The target is a protein called gene product 19, and the sequence shown may cover just one of its domains.

Target sequence: MINLQNKKLDIKEFLQELGFTVSLDYEREPMGVMFAEIHPIVSQVSNNSAIYQSFRTLEIELMVICTEETENSLYRAVQLLSDEHYIYANTITDNTNIIKLRGNYYD

Starting binder, a 77-residue miniprotein: SLLDYLDKDTKKAKHLVEVETYIDGKLVAVSLFRVYKNGEVEMIEVEEVPGTGFVMTPEIVEETKEGIRNYLKELNQ

In silico complex, binder last:
């Protein structure tokens, strides 16, 4: 079956090698000092009542408890993923830095 | 800044979009498309559901590519 599963697994393995604990499709709650979540973003378009298509691409959420080491790892991960993904959102609260990545697009 | 990490070579950057096609609420095809930063889209895999009679014709493929571009534009707003 054709799907994004192989891509999710490739990204998971890559992030694990960088020290992230990885969750797929929200299977885990955030945990540890370096955490990543990978899941599809889905949208559906209907041309009429009988035919429609569902589009999906991956979103990657990276979350770290901020230290010099974890933030370096976070930005390293972003840099290495930037070929296919761009920063959709970046949030810093207290001692936590969260970056969401989505598939690159250029208008 | 983090923006300094972004690759500006639009032809090299690519990502995947998966498309499920339904007729009358039933899945008839799953396809995988590669999207480049310059807006080019290519279908790299397709799996048509056996027994449905559905075919991803060239016309449907081109309509699907436009749907993908619109989907990505909406996500990136």
């Amino acid at each position: 079956m054709i799907n994004l599963q192989n891509k999710k697994l490739d990204i998971k393995e890559f992030l694990q090698e960088l020290g992230f604990t990885v969750s797929l499709d929200y299977e885990r709650e955030p945990m540890g000092v370096m955490f990543a979540e990978i899941h599809p973003i889905v949208s559906q378009v209907s041309n009429n009542s009988a035919i429609y298509q569902s589009f999906r691409t991956l979103e990657i959420e990276l979350m770290v408890i901020c230290t010099e080491e974890t933030e370096n790892s976070l930005y390293r991960a972003v840099q290495l993923l930037s070929d296919e993904h761009y920063i959709y959102a970046n949030t810093i609260t207290d001692n936590t830095n969260i970056i969401k990545l989505r598939g690159n697009y250029y208008d | 800044s983090l923006l300094d990490y972004l690759d500006k070579d639009t032809k090299k950057a690519k990502h995947l979009v998966e498309v499920e096609t339904y007729i009358d609420g039933k899945l008839v095809a799953v396809s995988l498309f590669r999207v480049y930063k310059n807006g080019e889209v290519e279908m790299i895999e397709v799996e048509e559901v056996p027994g449905t009679g559905f075919v991803m014709t060239p016309e449907i493929v081109e309509e699907t590519k436009e749907g993908i571009r619109n989907y990505l534009k909406e996500l990136n707003q």

The site centres on the target's strand from Ile51 to Thr57, flanked by its N-terminus and the segment from Arg102 to Asp107. The binder pairs its first strand with that target strand and lays a helix alongside. Nothing here has been assayed: all structures and effects on binding are model predictions.

Each step mutates the binder and is compared with the reference, meaning the best design so far.

## Step 1: Val17Ala, Glu47Gln, Asn76Asp

Val17 rests on the target's Phe55, Glu47 on its Ile2, and Asn76 hydrogen-bonds to its Tyr86. Computed binding drops sharply, and the model cannot place the binder reliably. Lost hydrophobic cover on Phe55 or the new charge beside Tyr86 could be responsible.

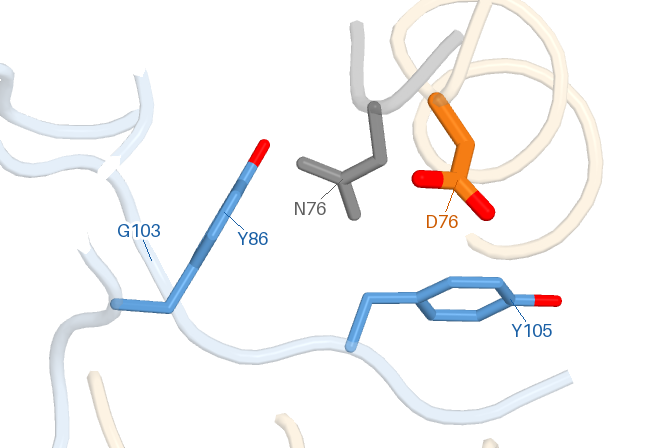
Asn76Asp near Tyr86, Gly103 and Tyr105, with the old side chain gray, the new one orange and target residues blue. Dashes in these pictures mark polar contacts in a single prediction; the description keeps to bonds found in a majority of the models.

## Step 2: Leu2Phe, Arg69Gln

Leu2 lies against the target's Tyr75, while Arg69 grazes its Tyr105. The pair is predicted to be strongly deleterious. With no dependable binding mode to inspect, crowding by the phenylalanine ring is only a guess.

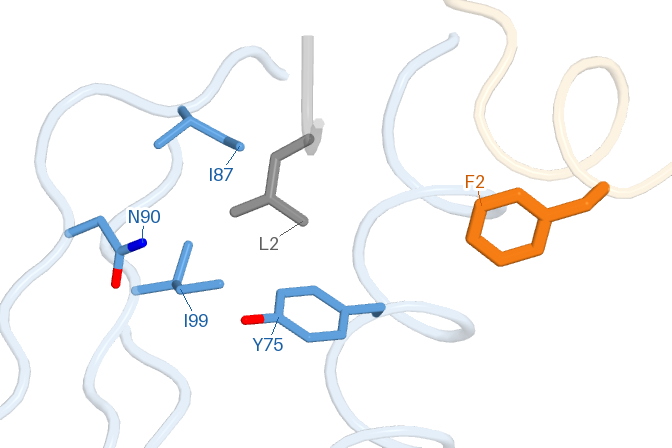
Leu2Phe with the target's Tyr75, Ile87, Asn90 and Ile99.

## Step 3: His15Lys, Leu75Tyr

His15 contacts the target's Gly103 and Asn104, and Leu75 its Ile41 and Arg102. Computed binding goes down. Lys15 keeps a hydrogen bond to Asn104 and the new tyrosine gains one to the target's Glu59, but the binder shifts and its Glu47 leaves Ile2. Accommodating the larger ring may cost more than it returns.

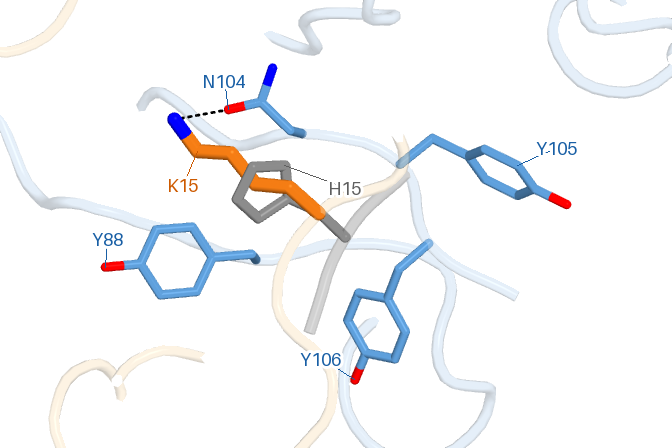
His15Lys beside the target's Asn104, Tyr105 and Tyr106.

## Step 4: Ile23Ala, Ser31Arg, Asn38Ser

All three original residues are peripheral, brushing the target's Ala50 and Ile51, Ile2, and Tyr106 respectively. The change is predicted to destabilize the complex severely, leaving its arrangement uncertain. Such light contacts do not explain this, though alanine's poor strand propensity might contribute.

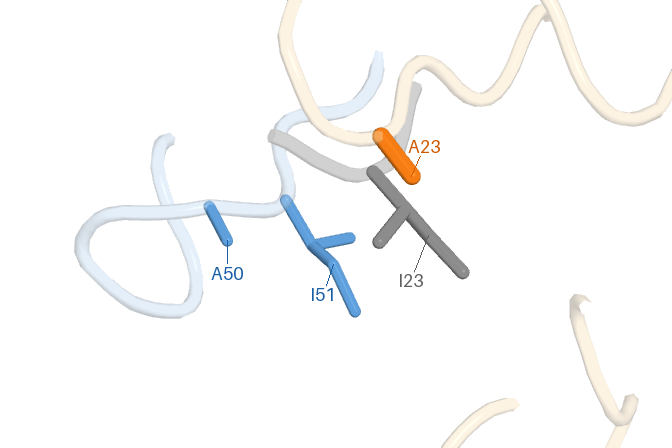
Ile23Ala next to the target's Ala50 and Ile51.

## Step 5: His15Glu, Leu32Ile

His15 hydrogen-bonds to the backbone of the target's Asn104, and Leu32 covers its Ile2. The result is predicted to be neutral, so the reference stays. In a shifted pose, Glu15 forms a salt bridge with the target's Arg102 and hydrogen bonds with its Thr57 and Tyr86. Meanwhile, Val30, Ile32 and Glu47 of the binder all draw back from Ile2, plausibly cancelling the gain.

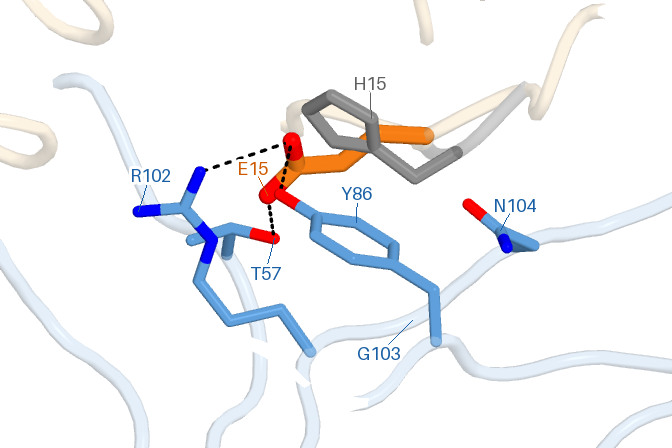
His15Glu among the target's Thr57, Tyr86 and Arg102.

## Step 6: His15Leu, Asn76Leu

These mutations remove side-chain hydrogen bonds to the target's Asn104 and Tyr86. Computed binding is essentially unchanged, and neither is kept. Leu15 still touches Gly103, while Leu76 has no stable partner. The binder moves, losing the backbone bond from its Asp24 to the target's Ala50, but new contacts, including a salt bridge from its Arg34 to the target's Asp107, may compensate.

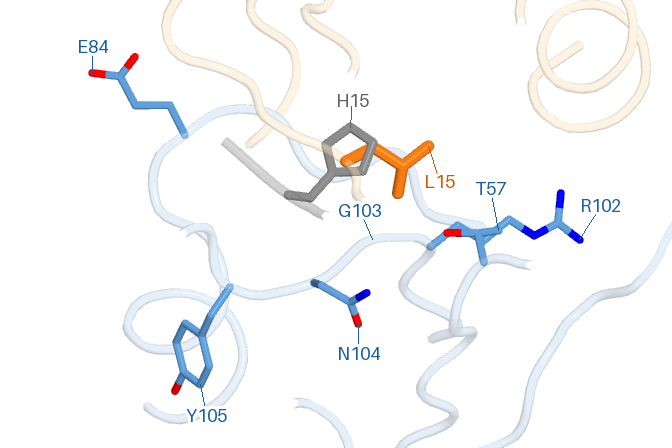
His15Leu near the target's Arg102, Gly103 and Asn104.

## Step 7: Ser31Ala, Leu72Met, Leu75Val

Ser31 skims the target's Ile2, Leu72 leans on its Tyr105, and Leu75 meets its Ile41 and Arg102. The trio is predicted to be deleterious. None of the replacements holds a lasting contact, and the displaced binder loses the salt bridge from its Glu18 to the target's Arg56. The two leucines probably help seat the helix.

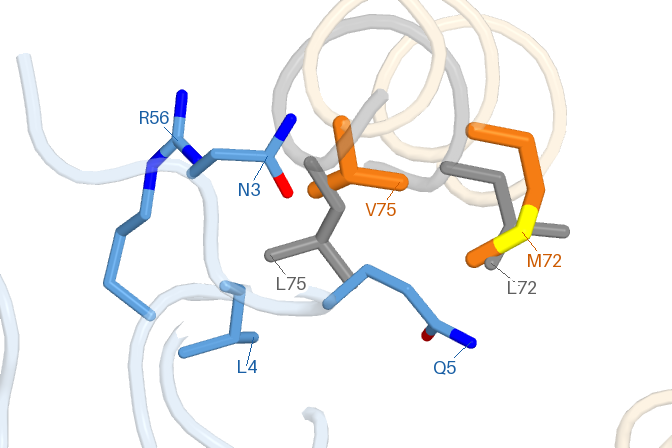
Leu75Val and Leu72Met with the target's Asn3, Leu4, Gln5 and Arg56.

## Step 8: Leu2Asn, Gly67Ala

Leu2 covers the target's Tyr75, and Gly67 sits just within reach of its Phe55. Computed binding falls. Ala67 now presses on Phe55, Asn2 finds no partner, and the pose changes, breaking the hydrogen bond from the binder's Tyr71 to the target's Thr57. The added methyl may nudge the helix aside, or the lost leucine may matter.

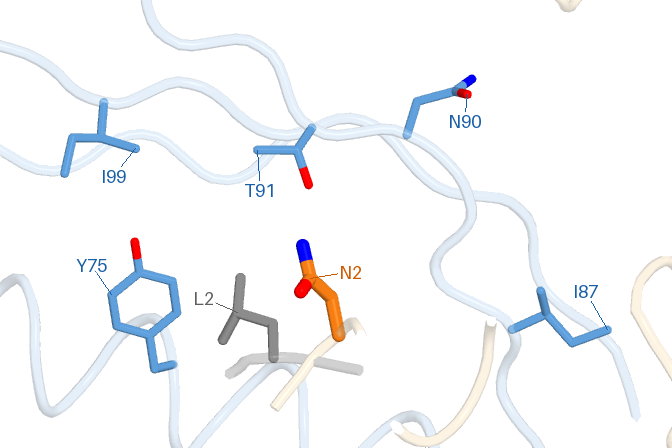
Leu2Asn near the target's Tyr75, Ile87 and Asn90.

## Step 9: Val17Gln, Val19Tyr, Tyr22Met

Both valines contact the target's Phe55, Val19 also touches its Gln53, and Tyr22 pairs with its Tyr52. This set is predicted to be highly destabilizing, with no credible docked structure. Valine favors strands and fits tight spaces, so longer side chains probably disturb the pairing.

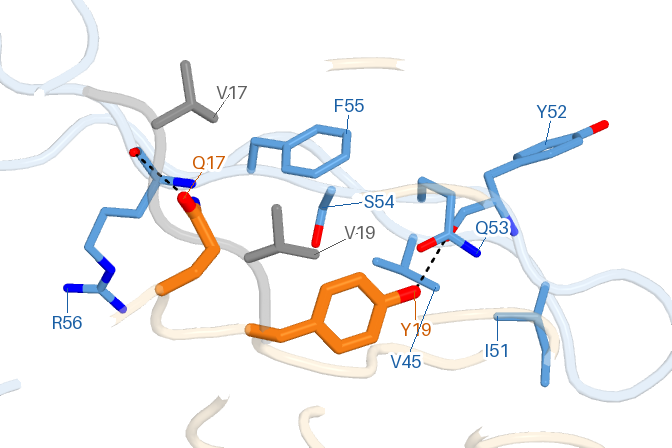
Val19Tyr and Val17Gln along the target strand around Gln53 and Phe55.

## Step 10: Leu2Met, Thr64Ala

Leu2 contacts the target's Tyr75, and Thr64 hydrogen-bonds to its Gln53. Computed binding goes down steeply, and the binder's position becomes uncertain. Alanine cannot make that hydrogen bond, but every variant replacing Leu2 has also fared worse, so either mutation could be the cause.

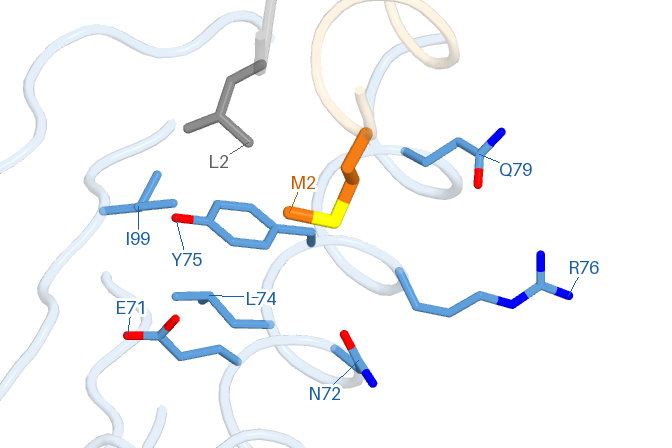
Leu2Met near the target's Tyr75, Arg76 and Gln79.

## Step 11: Leu6Val, Ile23Arg, Ile68Val

Leu6 grazes the target's Ser82, Ile23 brushes its Ala50 and Ile51, and Ile68 sits on its Phe55. The combination is predicted to be beneficial and becomes the reference. Val6 has no regular contact, Val68 stays on Phe55, and Arg23 lies against Ile51, although the binder's Glu18 loses its salt bridge. Arginine's long aliphatic stem may cover Ile51 better, but its contribution is not isolated.

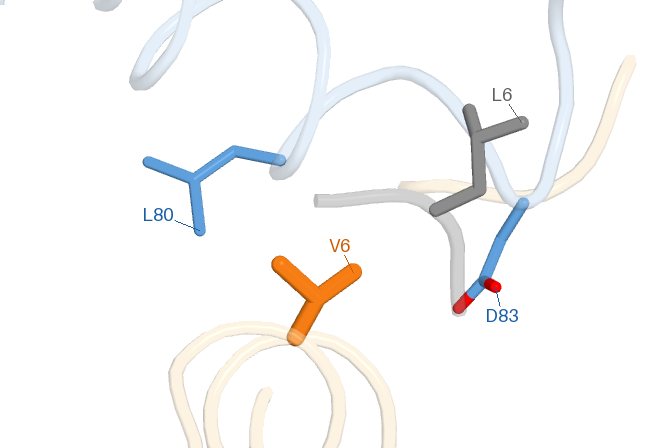
Leu6Val near the target's Leu80 and Asp83.

## Step 12: Ala13Val, Val17Leu, Tyr71Phe

Ala13 is at the edge of the target's Glu84, Val17 started out against its Phe55, and Tyr71 hydrogen-bonds to the backbone of its Ile41 and Thr57. Together the mutations are predicted to destabilize the complex. Val13 gains a backbone bond to the target's Tyr88 and Glu18 recovers its salt bridge, but Leu17 misses Phe55. Phe71 retains much of the ring packing without the hydrogen bonds, so the missing hydroxyl is a likely contributor.

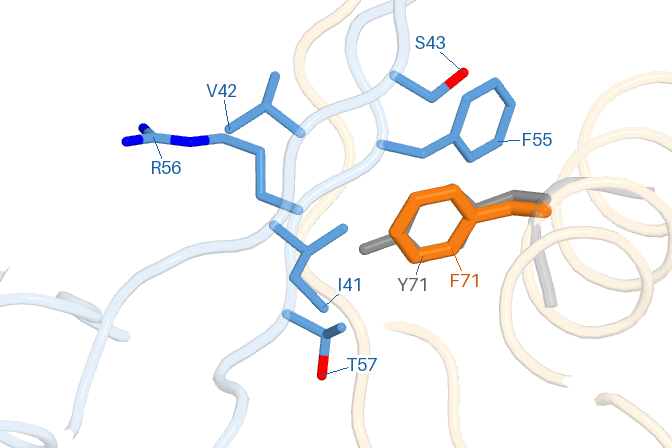
Tyr71Phe among the target's Ile41, Ser43, Phe55 and Thr57.

## Step 13: Thr10Ser, Glu45Ser

Thr10 has no persistent target contact, while Glu45 lies against the target's Ile2. Computed binding rises substantially, and both mutations join the reference. Neither serine touches the target consistently, so new contacts cannot account for the gain. Removing a long polar side chain may let the hydrophobic Ile2 settle more comfortably.

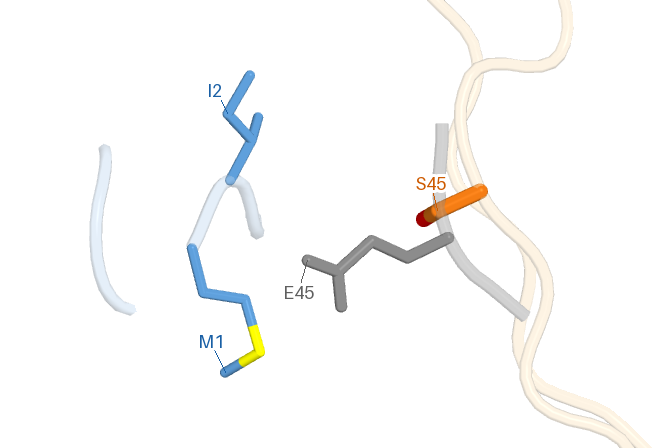
Glu45Ser beside the target's Met1 and Ile2.

## Step 14: Leu3Val, Ser45Gln

Neither Leu3 nor Ser45 engages the target steadily. Replacing them is predicted to be strongly deleterious. Val3 remains out of contact, while Gln45 hydrogen-bonds to the backbone of the target's Ile2. Since glutamine resembles the original glutamate in size, this suggests a preference for a short residue at 45, though Leu3Val could also be responsible.

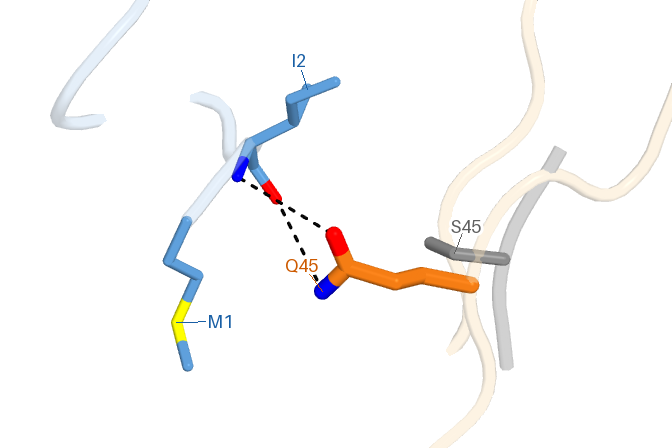
Ser45Gln beside the target's Met1 and Ile2.

## Step 15: Val19Leu, Arg23Lys

Val19 nestles against the target's Gln53 and Phe55, and Arg23 against its Ile51. Computed binding declines sharply, and no trustworthy pose emerges. As in step 9, a larger residue at 19 may not fit, although lysine's effect cannot be separated out.

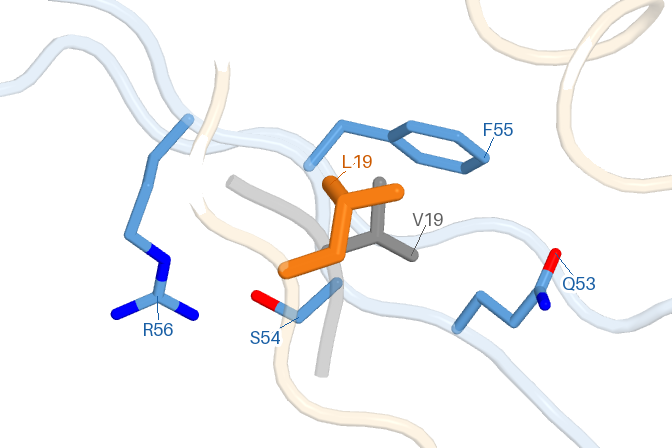
Val19Leu facing the target's Gln53, Ser54, Phe55 and Arg56.

## Step 16: Leu16Phe, Leu75Val

Leu16 touches the target's Lys7, and backbone hydrogen bonds link Leu16 to its Thr57 and Leu75 to its Arg102. The pair is predicted to destabilize the complex markedly. Those contacts survive, while Phe16 adds one to the target's Ile2 and Val75 one to its Ile41, so the contacts do not explain the loss. Valine's poor helix propensity could matter here and in step 7.

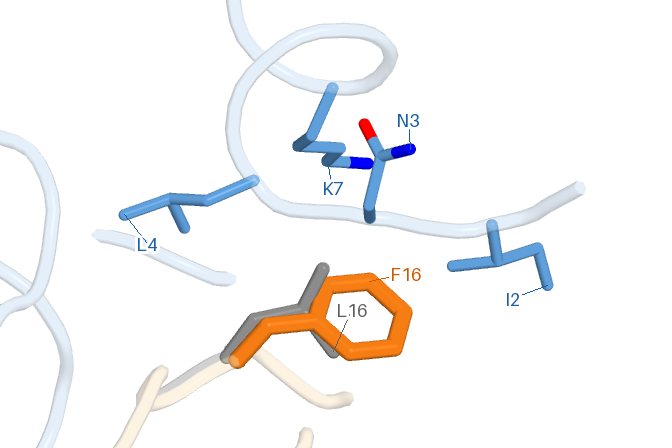
Leu16Phe with the target's Ile2, Asn3, Leu4 and Lys7.

## The resulting design

The best design comes from step 13 and carries Leu6Val, Thr10Ser, Ile23Arg, Glu45Ser and Ile68Val. Its interface is modelled with confidence, and its computed binding is far above the starting design's.

Final sequence: SLLDYVDKDSKKAKHLVEVETYRDGKLVAVSLFRVYKNGEVEMISVEEVPGTGFVMTPEIVEETKEGVRNYLKELNQ

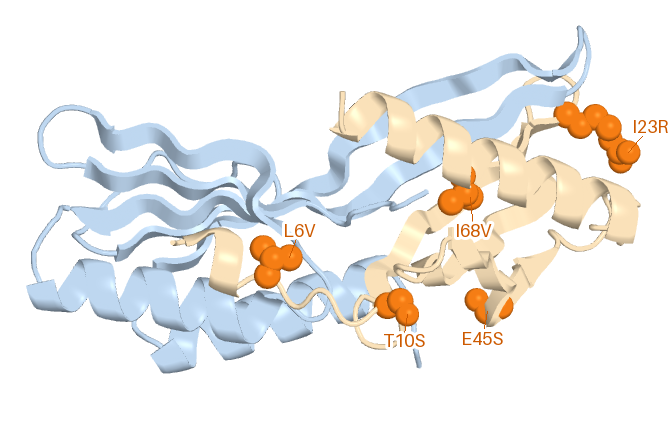
The final complex, with the target pale blue, the binder pale orange and the mutated side chains as orange spheres.

The predictions favor a binder that extends the target's sheet, with backbone bonds from binder positions 16, 18, 20, 22 and 24 to the target's Thr57, Arg56, Ser54, Tyr52 and Ala50. Along that strand, they favor compact valines at 17 and 19, an acid at 20 for Arg56, and arginine at 23 over Ile51.

On the binder's helix, the favored pattern is Thr64 bonding to the target's Gln53, a small hydrophobe at 68 on its Phe55, Tyr71 with its hydroxyl, and leucines at 72 and 75. Near the target's Ile2, hydrophobic contact from the binder's Leu32 and Ile44 with a short residue at 45 appears best. Position 15 can accept varied chemistry.

The predictions argue against enlarging positions 16, 17 or 19, replacing Leu2, or adding hydrogen bonds at the expense of the overall fit. Because every step combines mutations, each single-position preference remains an inference.